Substitutions in a nanobody modelled against a Triticinae pectinesterase

The target was a pectinesterase from Triticinae, an enzyme that removes methyl esters from cell-wall pectin. The site was a surface of strands and adjoining loops, with hydrophobic, polar and charged side chains.

Target sequence: MQNTYTIDNNTVPAVAAQVSGDRSAFYNCGFVGVQDTLNDQQGRHYYENCYLEGAVDFIFGHARSIFQGCTLWTCKLPSWKYQGFLTAQGRVLLSEDNGFVFKECTVDGVTPVYLGRGWRFCSTVIFYRTFLSNIIVPQGWDAWNAKGHETSLTMLESECTGPGSNRTGRVPWSRVASGTEVARFTDINYVSSDGWLGAQPH

Starting nanobody sequence: EVQLVESGGGLVQTGDSLRLSCAASGSETDFYFTAWFRQAPGKQRELVARVVFMNETGYADFAKVRFTISRDTAKQTVYLQMSSLRPEDTAVYYCAVLSEGMFYWGQGTQVTVSS

Backbone model:
């Protein structure tokens, strides 16, 4: 089993890392950019105590990933952009089980953002027990390419805190997830059902 | 190899000011990301302030008015000026830098703010 890391050696606010290897874990890492900071491209991934910074789709891709105890920081939006987005998850088919799960994270920063936008019809993003500062826009989520097909999106919030967790003004197609539905995503077996994470040096 | 040494913590009263210092040394000390984090007992470590690239600063909401991060590249030192301190600011304060995608941390300096 190979554990691969992509380290941000780029001081330019662009793509900071691309992660396409299966069974990849990152601990105590930082990913800093503005747009498309982390291309979480494909595979099963685990990020713990990481720092991620950006303004526009700064976590995107098709991977199956848990972000545990991470800091998501929204940086200053460039003058040629007018809207910030944390995520753009690219699950294409209902038969796929990829998605982004943010567990016990902190979301803060200077740019107001959507939690995510629907890059593909089945985009899947869950925030669980995550602090959301007042920079989360009231609508919360943007359907984007899934406009008119919002029922195929999985855009969930569960046990979130902070002023940005207020659901007044949330788009009507988003919802608070049931404990049972969230449990299968927030369980480490979502990314490590074969135990690969426990077998790695930590 | 990077070494970070924090100083300036202590016990103060509500309303006081403190300046924390973090001196960086080692063979590579030119960092594109430098920050202060803090951790109170039983809580997750949280960002206080950071400086990216040359001089782009950013502050957590609780710090925006009362704290200032600054950097003296000639001395390889980053500062956190804290004013109007409150009991909620009680924590261990950590200096951090990024090098090749990995965080390097100082050992932390305790700040305790009494009523």
């Amino acid at each position: 089993m190979q554990n691969t890391y992509t380290i941000d050696n780029n001081t330019v606010p662009a793509v900071a890392a691309q992660v396409s290897g299966d069974r990849s874990a990152f601990y105590n890492c930082g990913f800093v950019g503005v747009q498309d900071t982390l291309n979480d491209q494909q595979g099963r991934h685990y990020y713990e105590n990481c720092y991620l910074e950006g303004a526009v789709d700064f976590i995107f891709g098709h991977a199956r990933s848990i972000f545990q105890g991470c800091t998501l920081w929204t940086c200053k939006l460039p003058s040629w952009k007018y809207q910030g987005f944390l995520t753009a998850q690219g699950r294409v088919l209902l038969s796929e089980d990829n998605g982004f799960v943010f567990k016990e994270c902190t979301v803060d920063g200077v740019t107001p953002v959507y939690l995510g936008r629907g890059w593909r019809f089945c985009s899947t993003v869950i925030f669980y027990r995550t602090f959301l500062s007042n920079i989360i826009v009231p609508q919360g989520w943007d359907a984007w390419n899934a406009k008119g097909h919002e029922t195929s999106l999985t855009m969930l919030e569960s046990e979130c805190t902070g002023p940005g967790s207020n659901r007044t003004g949330r788009v009507p197609w988003s919802r608070v997830a049931s404990g049972t539905e969230v449990a299968r995503f927030t369980d480490i077996n979502y990314v490590s059902s074969d135990g690969w994470l426990g077998a790695q040096p930590h | 190899e990077v070494q970070l040494v924090e100083s300036g913590g202590g016990l103060v009263q509500t309303g006081d000011s403190l300046r924390l210092s973090c001196a960086a040394s080692g063979s590579e000390t030119d960092f594109y990301f430098t920050a202060w984090f803090r951790q109170a007992p039983g809580k997750q470590r949280e960002l206080v302030a950071r400086v990216v690239f040359m001089n782009e600063t950013g502050y957590a909401d609780f710090a925006k008015v009362r704290f200032t991060i600054s950097r003296d590249t000639a001395k390889q030192t980053v500062y956190l000026q804290m004013s109007s301190l409150r009991p909620e600011d009680t924590a261990v304060y950590y200096c951090a830098v990024l090098s090749e995608g990995m965080f390097y941390w100082g050992q932390g300096t305790q700040v305790t703010v009494s009523s």

Residues were numbered sequentially along each chain, not by an antibody convention, and all substitutions were in the binder. Every structure and change in binding was computed, and none was confirmed by measurement. The starting nanobody served as the first working design.

1. F33D yielded a binder predicted to grip the target far less firmly than the working design. F33, in CDR1, had packed against target V32 and Y51, and no reliable pose emerged with aspartate. A carboxylate was probably ill suited to this hydrophobic patch near the acidic target E53.

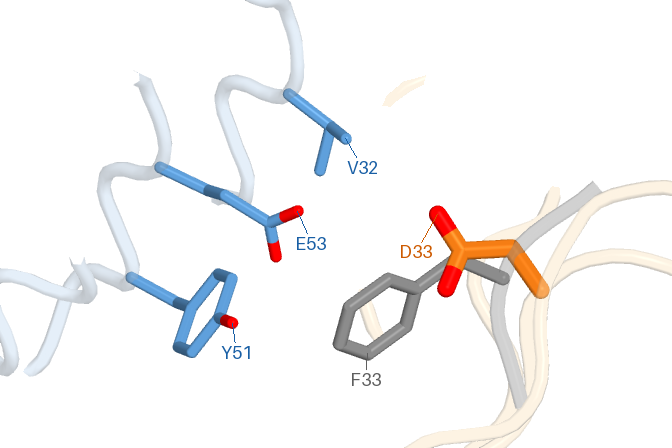
F33D overlaid on the earlier pose near target V32, Y51 and E53, with the old side chain gray, the new one orange and target residues blue. In every panel, a dashed line is a polar contact in that particular model; the text follows the consensus of the predictions, so the two can differ.

2. The binder with F33Q+Y59H+E100D was a much weaker predicted hit and could not be placed with confidence. Y59 in CDR2 had only grazed target W73, and E100 in CDR3 had lacked a steady contact. Replacing the packed F33 ring with an amide was a likely, though unisolated, cause.

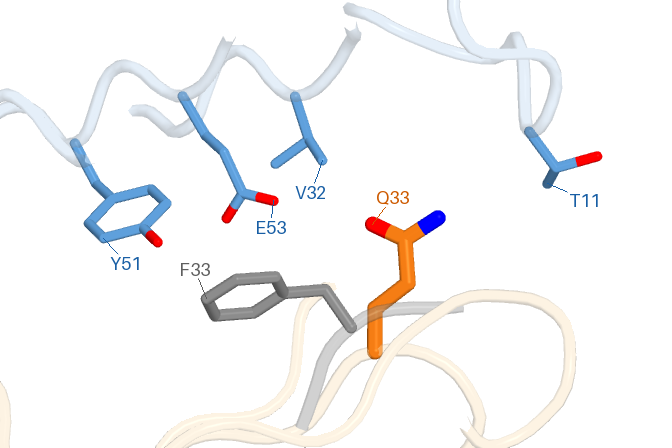
F33Q overlaid on the earlier pose near target V32, Y51 and E53.

3. For V52L+F103L, the predicted strength of binding grew. In CDR3, L103 kept the backbone hydrogen bond with target N28 and the packing on N28, C29 and Y51, but lost G30. Position 52 in CDR2 remained peripheral. Binder F33 left target V32, while framework F37 and A60 gained packing on target Y51 and W73, suggesting that the nanobody had reseated. This became the working design.

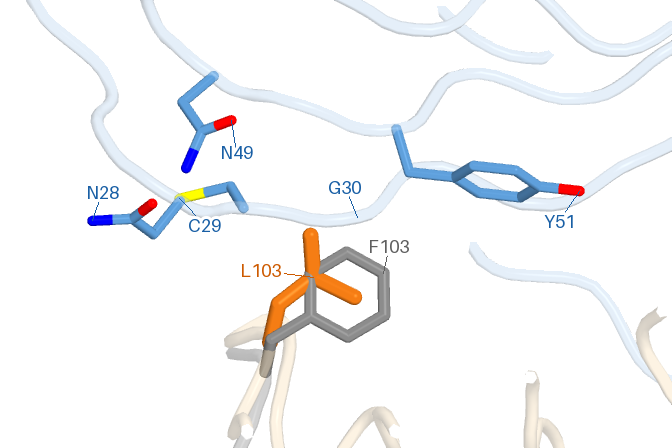
F103L beside target N28, C29, G30 and Y51.

4. F53L+G58A+G101M was predicted to make the nanobody bind better. In CDR2, L53 lost the phenylalanine's contact with target P13, while A58 packed on target W73, which glycine had only brushed. In CDR3, M101 kept the backbone hydrogen bond with target G30 and added packing on F31. Binder F33 also regained target V32. Added hydrophobic contact may explain the gain, and all three substitutions were carried forward.

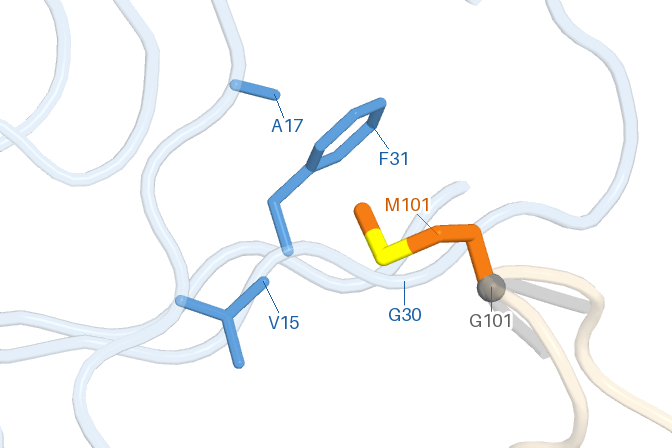
G101M beside target V15, G30 and F31.

5. The modelled interface after M54P+L98Y was much less stable, with no dependable pose. M54 in CDR2 had made no steady contact, whereas L98 in CDR3 had packed on target G30. Tyrosine may have crowded that spot, or proline may have distorted CDR2.

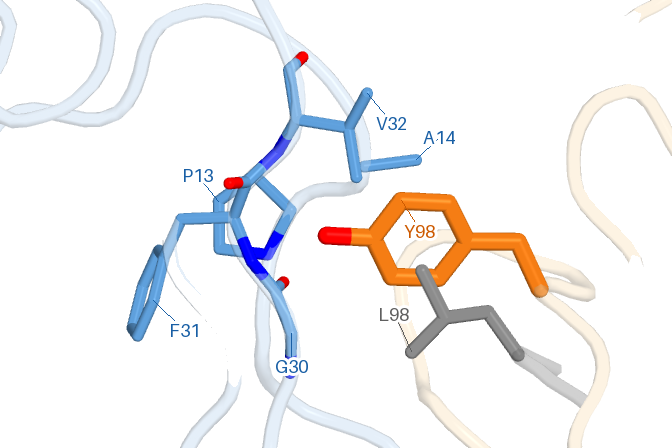
L98Y near target G30, F31 and V32.

6. L98Q gave a binder expected to hold the target less firmly. Glutamine still packed on target G30 and added a hydrogen bond to its backbone, while binder M102 lost target N28. The new bond perhaps failed to repay the cost of stripping water from the amide.

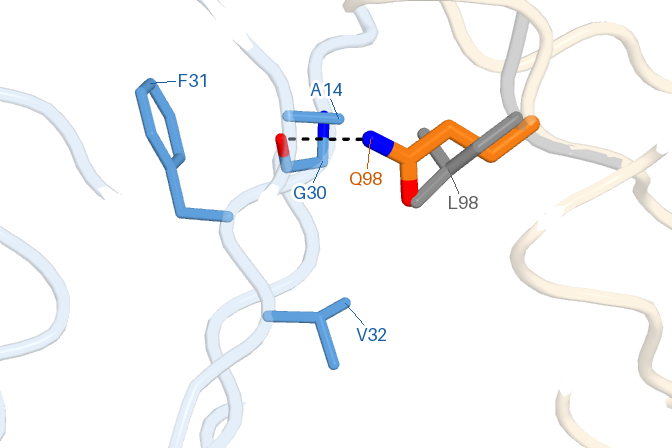
L98Q beside target G30, F31 and V32.

7. The binder with L103I was predicted to be comparable to the working design. Isoleucine preserved backbone bonding to target N28 and packing on N28 and C29, but lost Y51. New hydrogen bonds from framework Q44 and W105 to target T106 and N28 may have compensated. Leucine was retained.

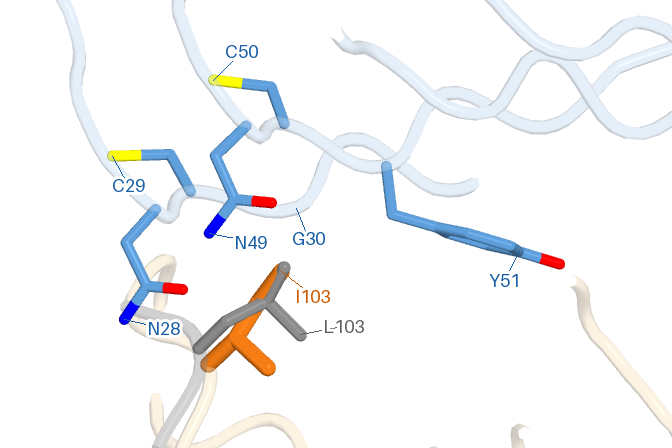
L103I beside target N28, C29 and Y51.

8. With R50H, computed binding strength fell sharply. The salt bridge from this CDR2 arginine to target E53 became a hydrogen bond, and binder A58 lost target W73. Histidine, shorter and mostly uncharged, was apparently a poor partner for the carboxylate.

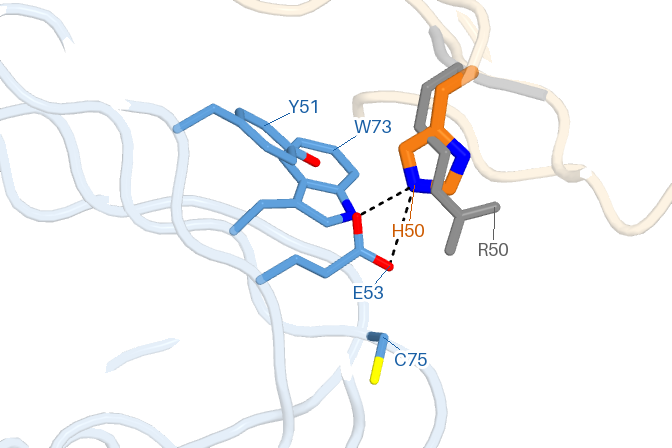
R50H beside target Y51, E53 and W73.

9. Y32Q+F33T+L52Y made the nanobody bind worse in the prediction. In CDR1, Y32 had packed on target V15 and V32, and F33 on V32 and Y51; neither polar replacement kept a steady contact. Y52 gained a hydrogen bond to target E53, which seemingly could not offset the lost packing.

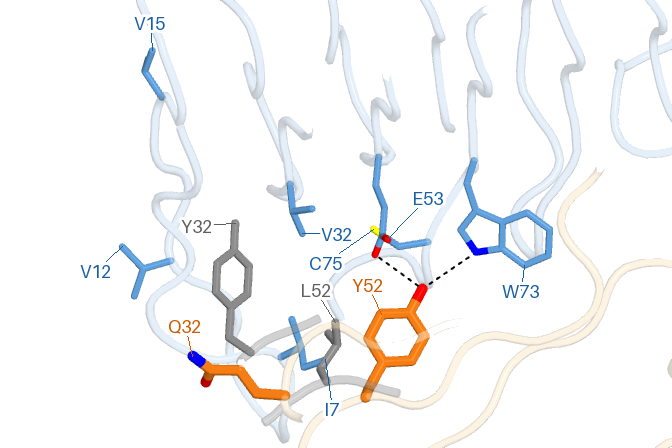
L52Y and Y32Q near target V15, V32 and E53.

10. After M54D+M101G, the modelled interface was about as stable as before. D54 only grazed target P13, and G101 lost the packing on target F31 but kept the backbone bond with G30. The M101 side chain therefore seemed dispensable, unless D54 masked its loss. The working design was unchanged.

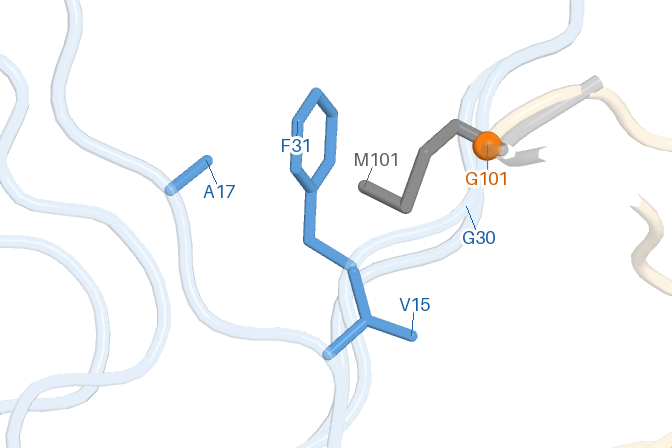
M101G beside target V15, G30 and F31.

11. R50L+A58V+L98T yielded a far looser predicted grip and no trustworthy pose. Leucine could not form the salt bridge with target E53, a plausible cause. However, β-branched side chains also replaced those packed on target W73 and G30.

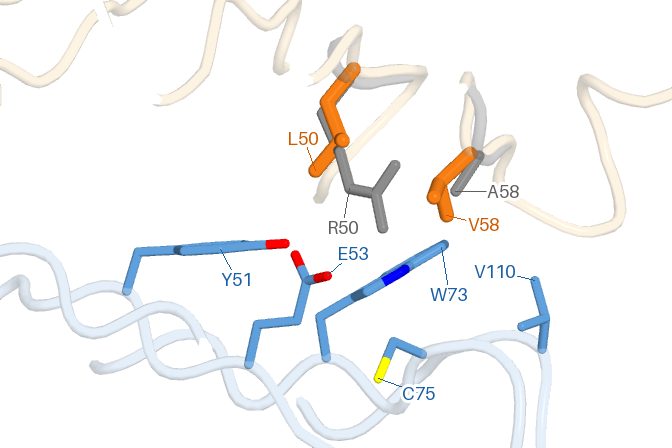
R50L and A58V overlaid on the earlier pose near target E53 and W73.

12. The binder with R50H+A58M was a weaker predicted hit. H50 hydrogen-bonded to and packed on target E53 without a salt bridge, while M58 traded target W73 for C75 and V110. The loss was milder than with R50H alone, suggesting that the longer methionine partly compensated.

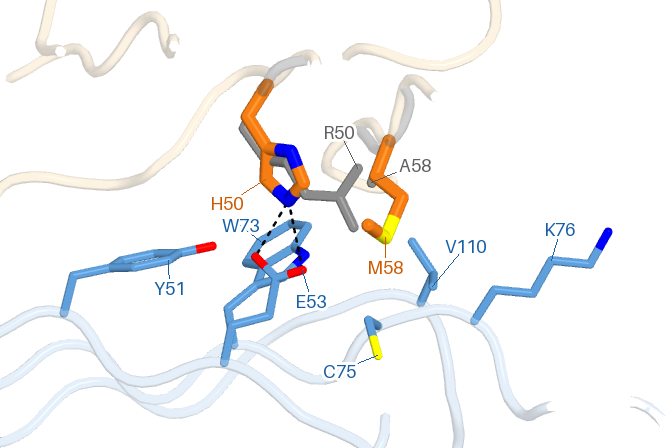
A58M and R50H near target E53, W73, C75 and V110.

13. For F33S+Y59Q+L103I, predicted binding weakened greatly, and the pose was uncertain. L103I alone had been tolerated, and Y59 had only skimmed target W73 and V110. Suspicion thus fell mainly on serine, a polar group facing target V32 and Y51.

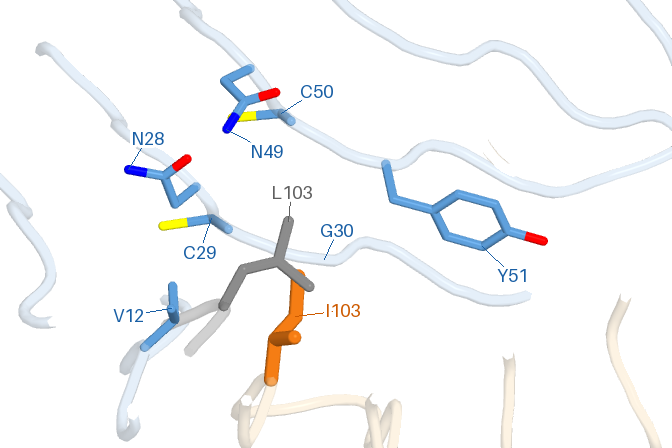
L103I near target N28, C29 and Y51.

14. L52D+L103I was computed to worsen binding. I103 kept the leucine's contacts and added target G30, while position 52 still had no steady partner. Framework Q44 exchanged hydrogen bonds to the backbone of target E104 and C105 for one to R129, and binder A60 lost target W73. Since L103I alone was neutral, the aspartate was the likelier cause, perhaps through repulsion by target E53.

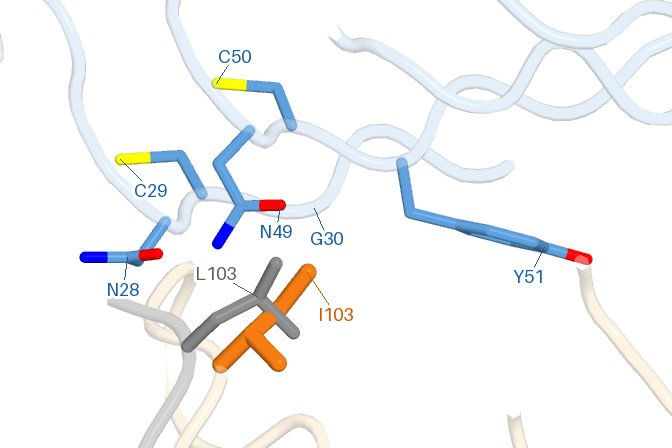
L103I beside target N28, C29, G30 and Y51.

15. The predicted interface after F33V+R50H was far less stable, and no convincing pose was found. Both the ring packed on target V32 and Y51 and the arginine paired with E53 were replaced. R50H alone had been very costly, so valine's effect remained unclear.

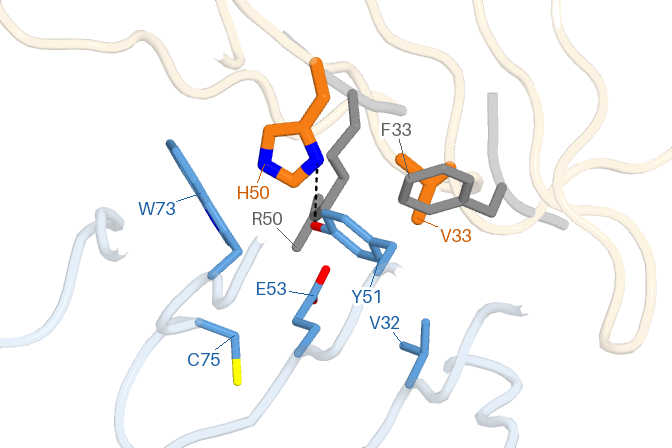
R50H and F33V near target V32, Y51 and E53.

16. F33G yielded a binder predicted to grip the target more firmly. Glycine gave up the packing on target V32 and Y51, and framework L47 also lost Y51. However, binder Y32 now packed on target P13 and hydrogen-bonded to its backbone, and binder L53 also reached P13. Glycine may have let CDR1 settle in a way that residues with side chains could not, so the earlier losses need not have reflected the missing ring. F33G was carried forward.

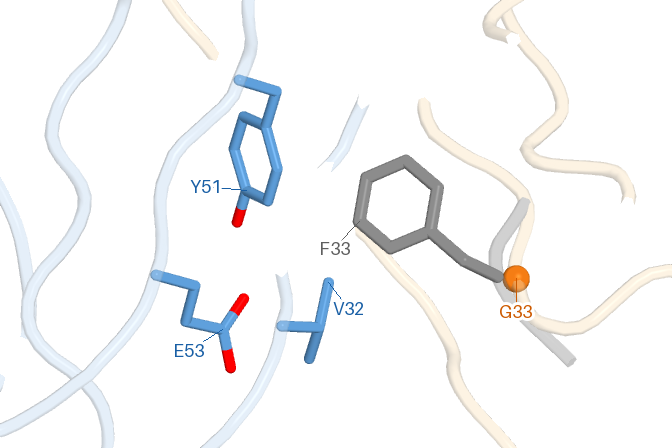
F33G near target V32, Y51 and E53.

17. The binder with A58W+L98T+L103N was a much weaker predicted hit and lacked a credible pose. Tryptophan added bulk where alanine had met target W73, while polar residues replaced the leucines packed around target G30. Any of these could have been responsible.

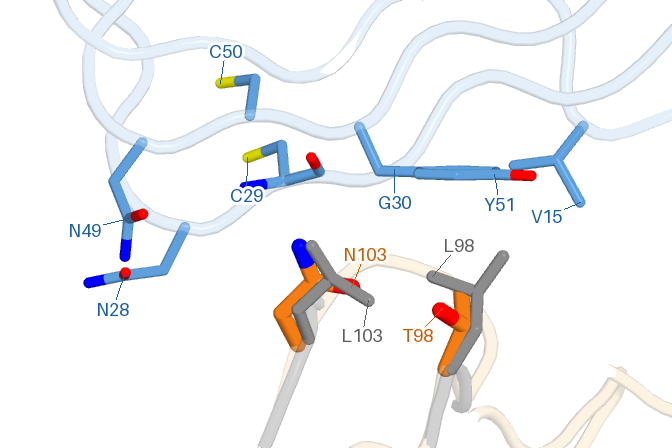
L103N and L98T overlaid on the earlier pose near target N28, C29, G30 and Y51.

Design 16 was the best overall, combining F33G+V52L+F53L+G58A+G101M+F103L. It had a confidently modelled interface and was predicted to bind far better than the starting nanobody.

Final nanobody sequence: EVQLVESGGGLVQTGDSLRLSCAASGSETDFYGTAWFRQAPGKQRELVARVLLMNETAYADFAKVRFTISRDTAKQTVYLQMSSLRPEDTAVYYCAVLSEMMLYWGQGTQVTVSS

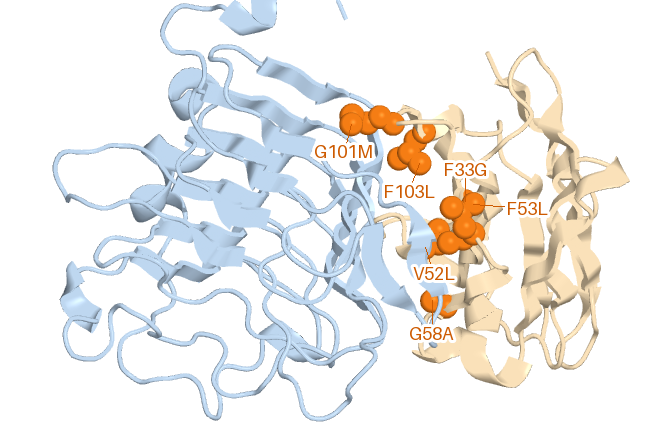
The final complex, with the target pale blue, the binder pale orange and side chains differing from the start as orange spheres.

The predictions favored a binder with arginine at position 50, paired with target E53, and with CDR3 backbone bonds from positions 101 and 103 to target G30 and N28. Around these bonds, they favored leucine at 98 and leucine or isoleucine at 103, while the side chain at 101 appeared less important. In CDR1 they favored glycine at 33 beside a tyrosine at 32 that lay against target P13 to V15 and V32. Binder F37, L47, A58 and A60 covered target Y51 and W73 with nonpolar side chains, and Q44 bonded to the target at E104 to T106.

The predictions disfavored histidine at 50, aspartate at 33 and glutamine at 98. On the weaker evidence of combined substitutions, they also argued against other polar residues at 33 and aspartate at 52. A new hydrogen bond did not by itself signal better predicted binding.